# Shaping a minibinder for an ASCH domain

The starting design is an 88-residue minibinder that sits against an ASCH domain-containing protein from Terriglobales, touching it with helices, loops and a short strand.

Target sequence: MGLYNFQKRFVPDILAGRKRHTIRAERAHPDVPGNTLHLYTGLRQKGAKLLMRVCCTKVENIRISLNGVITVDDIALSNDECEQLARRDGFLGRRSFMAFWKGRLPFEGHIIHWKFEGKQ

Starting design: QPIELSEEEEREIARLIARLRQLDQRLKNNPNPSPSDDADEIALVEAVIRLFERLGLSVDFDDYPDEHINLYDMAASIRRAARRRRRQ

The predicted pose of the binder on its target:
């Protein structure tokens, strides 16, 4: 059972279906397409909130180099593709996305995608 | 140094694992979970995290920027820590 805790800043985009993936480091038991993802906020705080349960649709490999080159499934992203990835991940654009990664590079992990079922 | 699990702690871990399996099965078989199912999941998740902390096992959420937990990975880590402590 894979639990994904989110900072409060991402919750509106998740609930609206604008954010449909997350970037996470390698894990011993990674989720795969078809698995149910359990999206939370506040897991380490009193009153953890379950946002939704969603179906994983795709998992991609991602690497982010020290100089900020983003590679997805061994293909380097263009500047426009980096902007799109950053916005889909819940950031204003590439600049704010890369600022968030400062101090954590190099990074290797996964982009975990889910299907938004919509509300009602 | 290492904390040995009491019989009560071992039973608690076994109950949590059993509850995880039951909940996972229920959710797979139920496309429309109830508010009761949501409450059961939240309670189980908090119990696993609380047990991890009581045992002095850090739950490492140092994944950028959002945290990722697999409850079966957490339960397995508790059991491995217990086995290592008994061998020592």
């Amino acid at each position: 059972m894979g639990l994904y805790n989110f900072q409060k800043r991402f919750v509106p985009d998740i609930l609206a279906g604008r954010k449909r993936h997350t970037i996470r480091a390698e894990r011993a038991h990674p989720d795969v397409p078809g698995n149910t993802l359990h999206l939370y906020t506040g897991l380490r705080q009193k009153g953890a909130k379950l946002l939704m349960r969603v179906c994983c649709t795709k998992v991609e490999n991602i690497r982010i180099s020290l100089n900020g080159v983003i590679t997805v499934d061994d293909i380097a992203l263009s500047n426009d593709e980096c902007e799109q990835l950053a916005r889909r991940d819940g950031f204003l654009g590439r600049r704010s996305f890369m600022a968030f990664w400062k101090g954590r590079l190099p990074f290797e992990g996964h982009i975990i995608h889910w299907k938004f079922e919509g509300k009602q | 140094q290492p904390i040995e699990l009491s019989e009560e702690e071992e039973r608690e871990i076994a109950r949590l694992i059993a509850r995880l399996r039951q909940l996972d099965q229920r959710l797979k078989n139920n496309p429309n979970p109830s508010p009761s199912d949501d409450a059961d999941e939240i309670a189980l998740v908090e119990a696993v995290i609380r047990l991890f902390e009581r045992l002095g096992l850090s739950v490492d959420f140092d994944d950028y920027p959002d945290e990722h937990i697999n409850l079966y990975d957490m339960a397995a880590s508790i059991r491995r820590a217990a086995r290592r402590r008994r061998r020592q």

Every structure here is computed, and every effect comes from comparing predicted interfaces, with nothing measured.

The binder's second helix lies across the target's strands, where its E41 hydrogen-bonds to target H38 and Y40 and forms a salt bridge with target R53. A loop brings binder Y64 against target F100 and W101. Binder residues 67 to 71 then run along the target's N-terminus, pairing backbone to backbone with its N5, L3 and M1.

Each design is made from, and compared with, the best so far, called the reference.

## I42T, Y64P, E67G and I69V

Owing to I42T, Y64P, E67G and I69V, the modelled complex strengthens. Binder T42 eases away from target L50, and P64 keeps target F100 but gives up W101. Binder G67 and V69 preserve their predecessors' backbone hydrogen bonds. Elsewhere, binder E46 gains a hydrogen bond to the backbone of target A48, and binder D62 a salt bridge with target R44. No single change can take the credit, and all four enter the new reference.

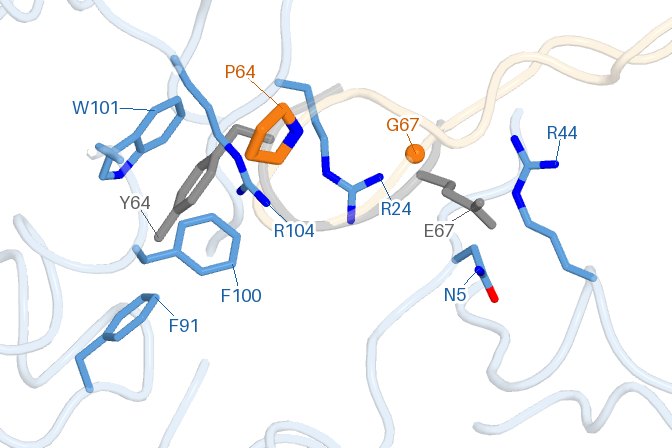
Y64P and E67G, with old side chains gray, new ones orange, and target residues including N5, R24, F100 and W101 blue. Dashes in these pictures mark polar contacts in a single prediction; the discussion ignores those that don't recur across predictions.

## E41F

The E41F variant is predicted to be a far weaker binder than the reference. It cannot be placed on the target with confidence. Phenylalanine has no way to reproduce the glutamate's polar bonds to target H38, Y40 and R53, a likely reason for the loss.

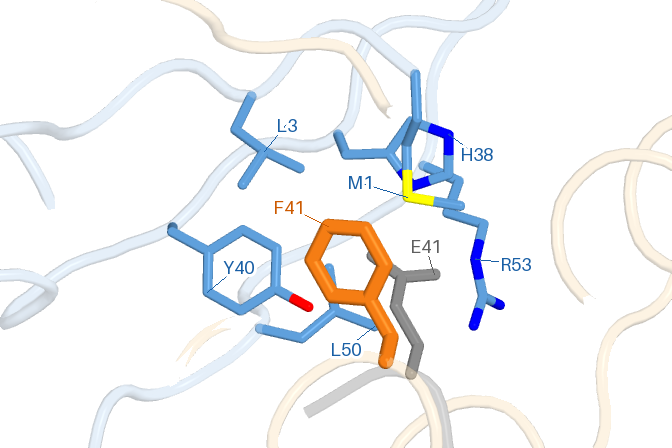
E41F laid onto the earlier design's pose, near target H38, Y40 and R53.

## E46M and P64F

For the variant with E46M and P64F, predicted binding persists about unchanged. Binder M46 still touches target A48, without the hydrogen bond, while binder F64 leaves target F100 for W101 and R104. These trades may roughly balance, and neither change is kept.

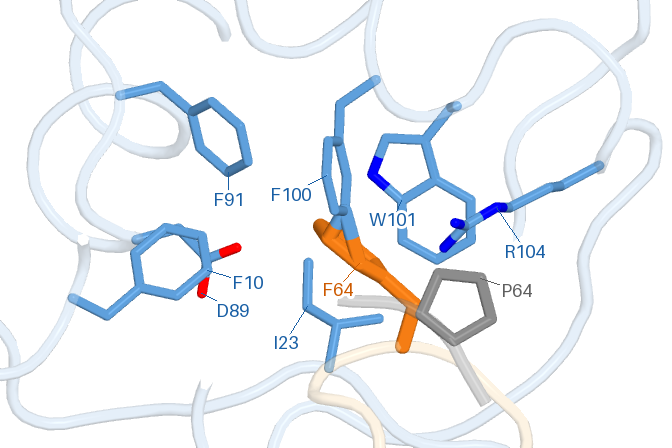
P64F beside target F100, W101 and R104.

## E41D and D63E

With E41D and D63E, the predicted complex weakens sharply, and no reliable arrangement emerges. Binder D63 has no steady contact in the reference, so suspicion falls on position 41. Aspartate keeps the charge but is one carbon shorter, perhaps too short to reach target H38, Y40 and R53 together.

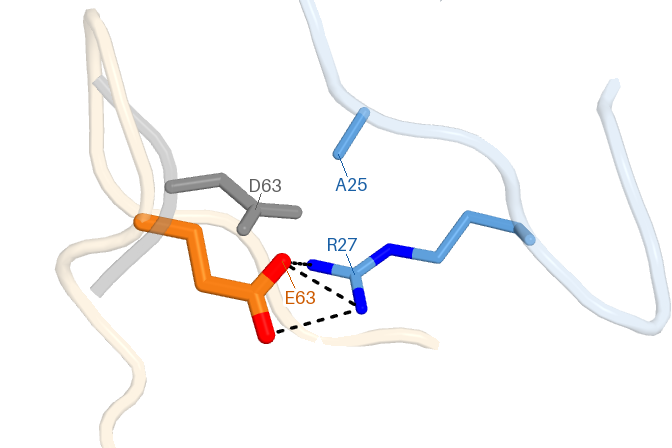
D63E with target A25 and R27.

## F61E and D66A

The F61E and D66A variant is expected to bind much like the reference, which stays in place. Binder E61 gives up the ring's packing against target N5 and L43, but its backbone hydrogen-bonds to N5. It also forms a salt bridge with target R44 as binder D62 loses its own. Binder A66 bonds to target R24 through its backbone. Polar gains seem to offset the lost packing.

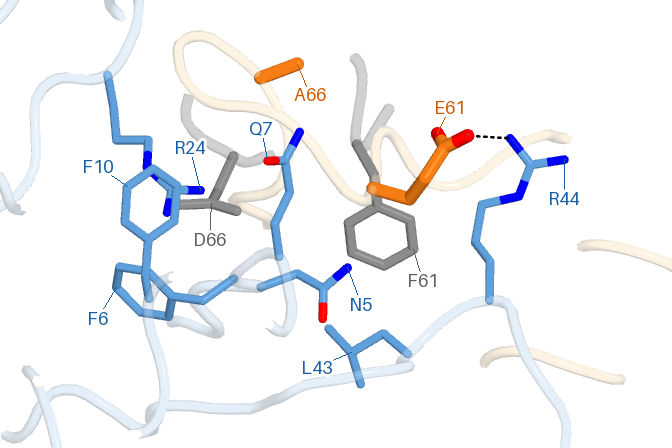
F61E and D66A among target N5, R24, L43 and R44.

## P33E and G67T

For the variant with P33E and G67T, computed binding deteriorates. Binder E33 loses the proline's contact with target R53, despite its complementary charge. Binder T67 still bonds to target R24 but no longer pairs with target N5, and binder H68 loses a backbone hydrogen bond to target R27. A branched residue may distort this stretch, though either change could be responsible.

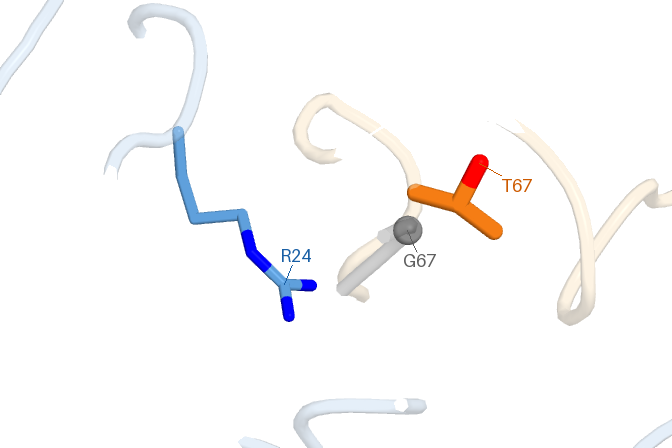
G67T next to target R24.

## E46L

With E46L, the modelled complex holds about as well as before. Leucine rests against target A48 without bonding to its backbone, as methionine does, so that hydrogen bond appears dispensable in this reference. The binder keeps E46.

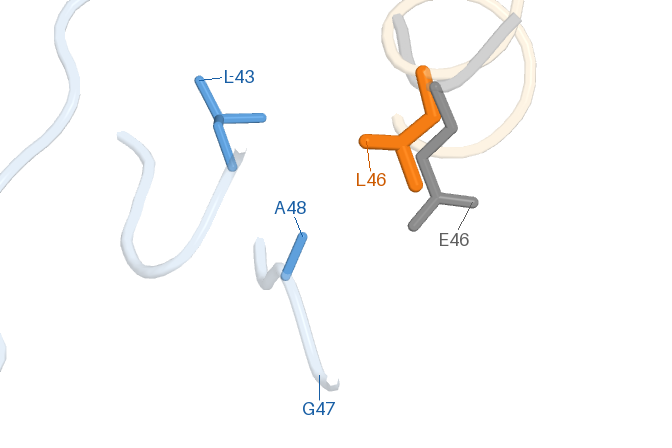
E46L near target L43, G47 and A48.

## P33I and G67R

The P33I and G67R variant is a weaker predicted binder than the reference. Binder I33 only grazes target R53. Binder R67 loses the backbone bonds to target N5 and R24 and puts a positive charge beside target R27, while binder V69 slips off target L3. Repulsion and disturbed pairing are plausible causes, but again positions 33 and 67 change together.

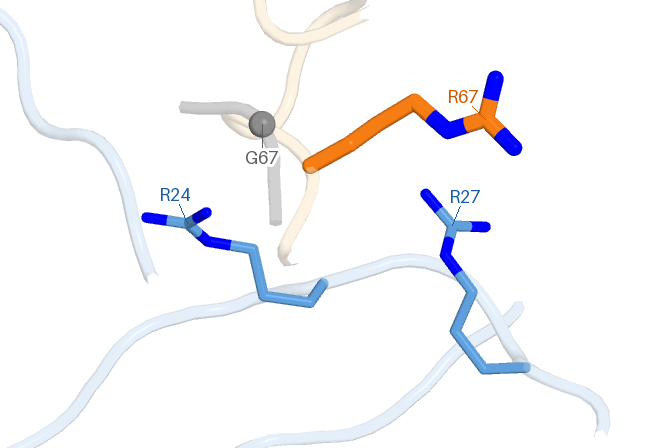
G67R with target R24 and R27.

## E41A

For the E41A variant, predicted binding deteriorates severely, leaving the binder's placement uncertain. Alanine removes the carboxylate without adding bulk, so crowding cannot explain every loss at this position. All three replacements suggest that the site formed by target H38, Y40 and R53 needs both glutamate's charge and its reach.

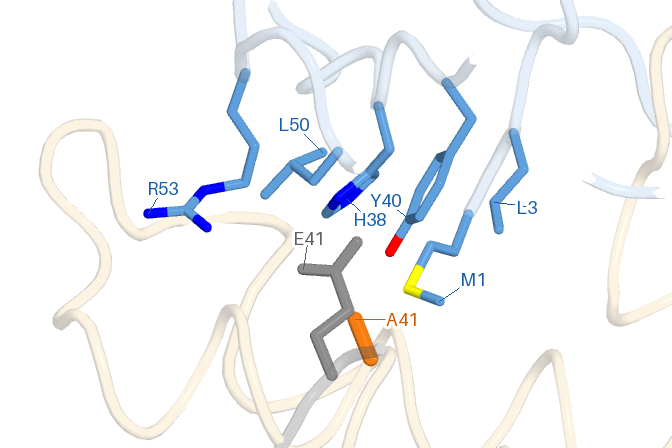
E41A facing target H38, Y40 and R53.

## P65V

Owing to P65V, the computed complex strengthens. The binder's proline only brushes the target's aromatic patch, whereas valine settles against target F100, W101 and F107. Valine also has the backbone NH that proline lacks, and a backbone hydrogen bond with target A25 appears. Both features probably help. Further away, binder E53 replaces D62 as the salt-bridge partner of target R44. This design becomes the reference.

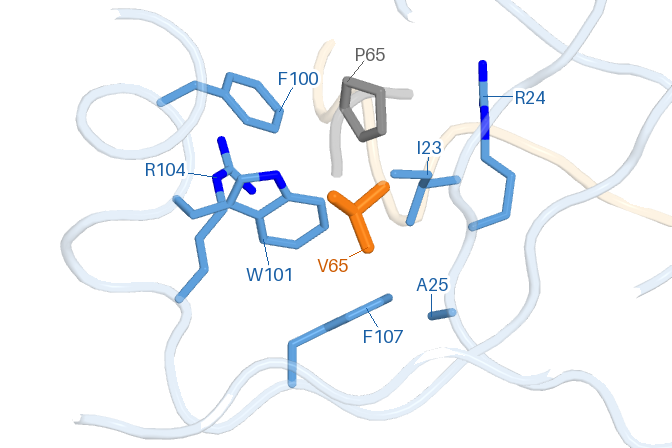
P65V, with the old binder laid onto the new pose, near target A25, F100, W101 and F107.

## F61M

The F61M variant is about equal to the reference in predicted binding. Methionine, also large and hydrophobic, covers target N5, L43 and R44 as the ring does and retains the backbone bond to N5. An aromatic side chain seems optional here, although F61 stays.

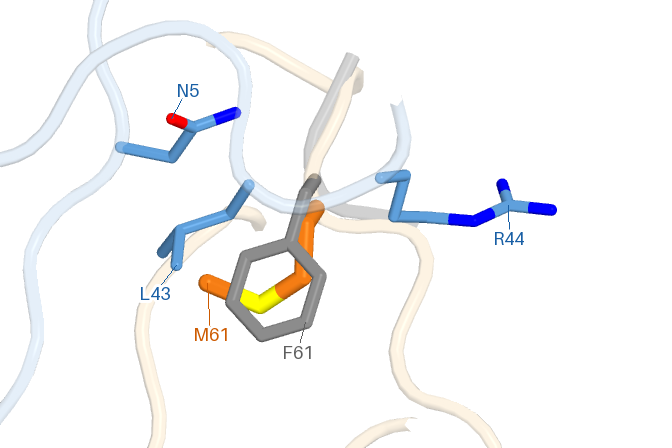
F61M against target N5, L43 and R44.

## L27W and D73E

For the variant with L27W and D73E, binding is predicted to improve. In the binder's first helix, W27 keeps the contact with target R53 and extends to T36. Binder E73 touches target H29 just as aspartate does, and binder E41 loses some packing against target H38. The broad tryptophan ring, well suited to lying against arginine, is the likelier contributor, but it is not tested alone. Both changes carry forward.

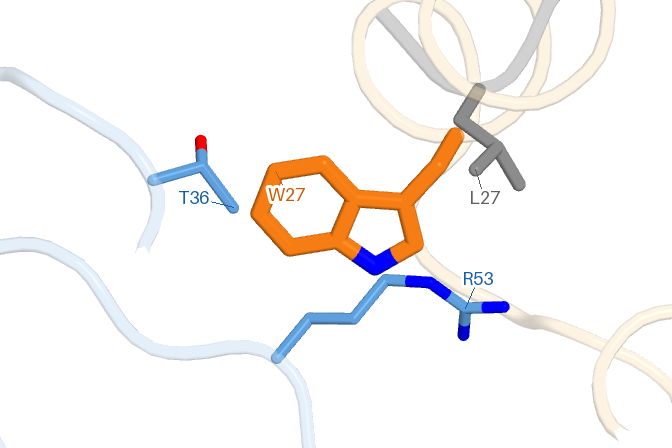
L27W beside target T36 and R53.

## H68D

Owing to H68D, the modelled complex weakens greatly. Histidine in the binder's strand nestles among target Y4, R24, A25 and R27, hydrogen-bonding to the A25 backbone. Aspartate gains a salt bridge with target R27 but abandons Y4 and A25. The links from binder E53 to target R44 and from binder F61 to the target's N5 also suffer. Fit appears to matter more here than complementary charge.

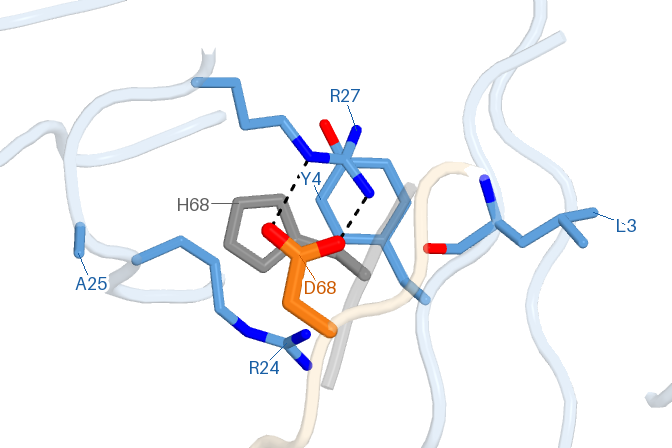
H68D among target Y4, R24, A25 and R27.

## L20D

The L20D variant is expected to bind far more weakly than the reference. In the first helix, binder D20 still touches target M1 and even bonds to its backbone, but binder T42 loses its packing against target Y40 and A48. Burying a charge beside methionine may cost more than the hydrogen bond returns.

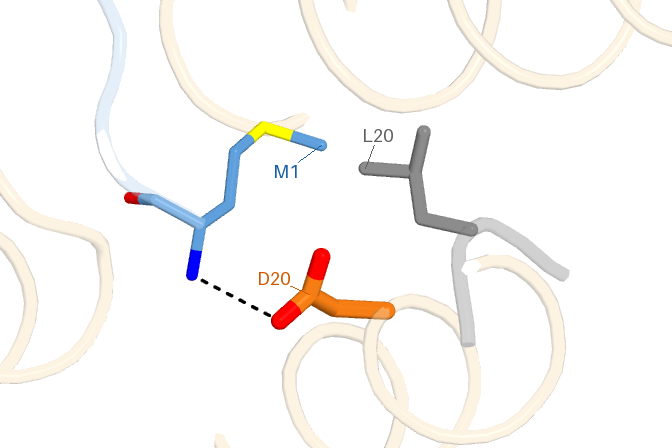
L20D next to target M1.

## W27I, N32P, P64Y and V65E

For the variant with W27I, N32P, P64Y and V65E, computed binding deteriorates steeply. Binder I27 loses target T36 and scarcely reaches R53, while binder position 32 has no stable contact either way. Binder Y64 meets target F100 and W101, but E65 loses all of valine's packing and its bond to target A25. A charge probably suits this aromatic patch poorly, though the four effects cannot be separated.

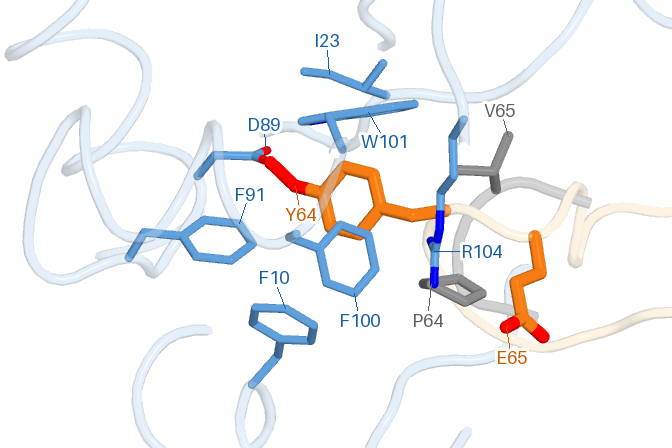
V65E and P64Y near target I23, F100, W101 and R104.

## L20I

With L20I, the predicted complex becomes much weaker. Isoleucine only skims target M1, and binder T42 and V45 lose their packing against target Y40, although binder E41 gains some. Since isoleucine is as greasy as leucine, this result and L20D together suggest that leucine's shape helps seat the helices.

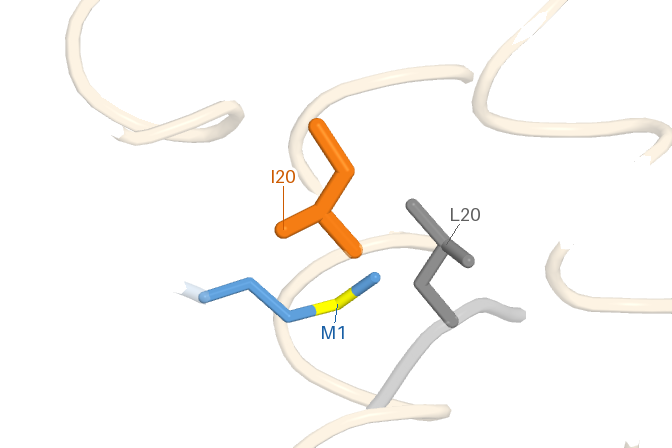
L20I beside target M1.

## V59L and N70D

The V59L and N70D variant is a far weaker modelled binder than the reference. The local contacts do not explain it: binder L59 gains a backbone bond to target R44, and binder D70 keeps asparagine's bond to target M1. Packing is lost elsewhere, between binder L20, P64 and V65 and target M1, Q7 and A25 respectively, which may reflect a wider shift.

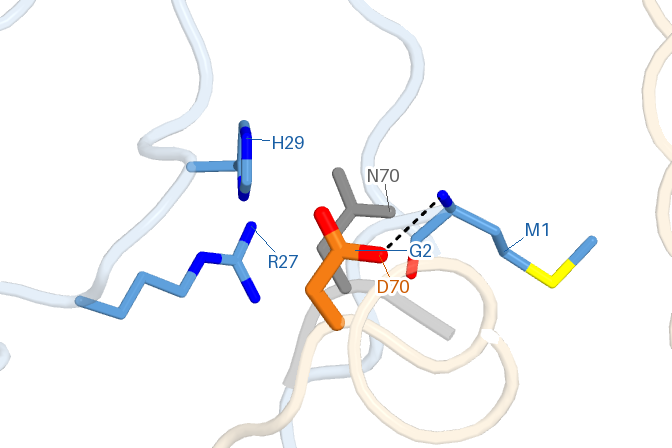
N70D with target M1, G2, R27 and H29.

## F61N and D62I

For the variant with F61N and D62I, predicted binding falls sharply. Binder N61 lets go of target N5, L43 and R44. Binder I62 loses the hydrogen bond to target Q45 and makes only glancing contacts. Methionine and glutamate at position 61 both stay engaged with target N5 and R44, so the trouble may be this loop detaching, rather than the missing ring itself.

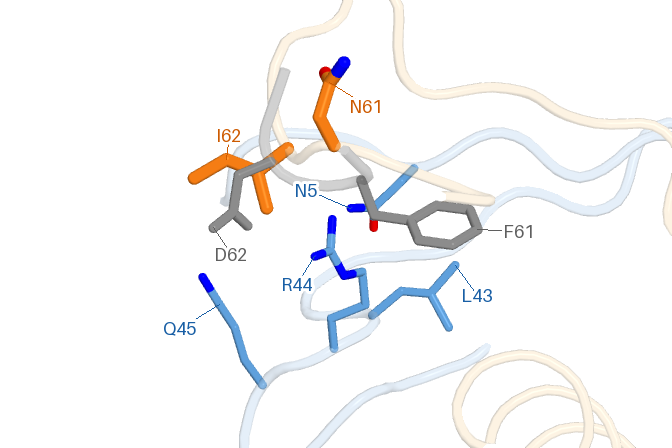
F61N and D62I near target N5, L43, R44 and Q45.

## L20R, D37N, L71I and E73M

Owing to L20R, D37N, L71I and E73M, the computed complex weakens drastically, with no trustworthy placement to inspect. In the reference, binder L20 and L71 both hold target M1, binder D37 grazes target R53, and binder E73 touches target H29. Disruption around target M1 would fit the other position 20 results, but remains an inference.

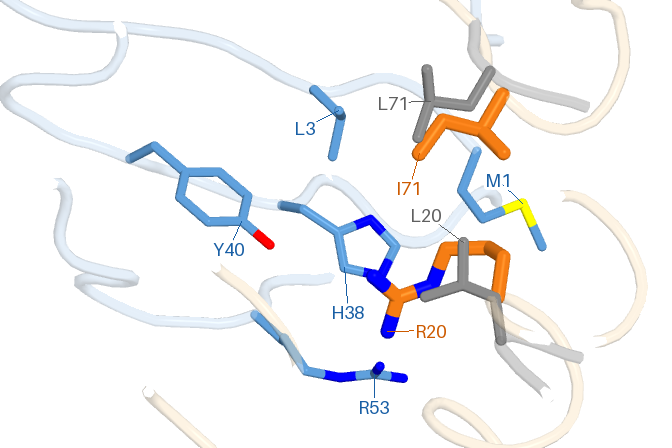
L20R and L71I with target M1, L3, H38 and Y40.

## What this target wants

The best design is the reference established by L27W and D73E, which also carries I42T, Y64P, P65V, E67G and I69V. It is predicted to bind far better than the start, with a confidently modelled interface.

Final design: QPIELSEEEEREIARLIARLRQLDQRWKNNPNPSPSDDADETALVEAVIRLFERLGLSVDFDDPVDGHVNLYEMAASIRRAARRRRRQ

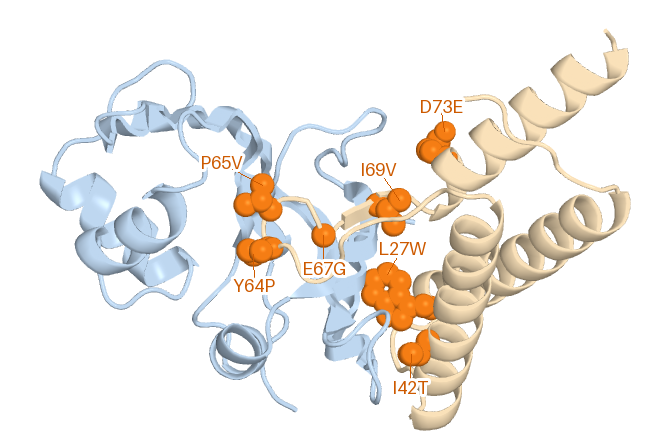
The whole final complex, with the target pale blue, the binder pale orange, and side chains that differ from the start as orange spheres.

The predictions favor glutamate at binder position 41 to engage target H38, Y40 and R53, leucine at 20 against target M1, and histidine at 68 beside target Y4 and A25. Every design replacing one of these fares far worse. At binder position 65 they favor valine, which offers hydrophobic packing to target F100, W101 and F107 along with a backbone able to pair with target A25.

They also favor intact backbone pairing from binder G67, V69 and L71 to the target's N-terminus, and probably a broad aromatic at binder position 27. Binder positions 46 and 61 are more forgiving, at least while they stay in contact with the target.

The changes to avoid are charges at binder positions 20 and 68, probably a charge at 65, and probably threonine or arginine at 67. Even conservative swaps deserve caution at the anchoring positions, where the predictions appear to depend on a side chain's length and branching as well as its chemical class.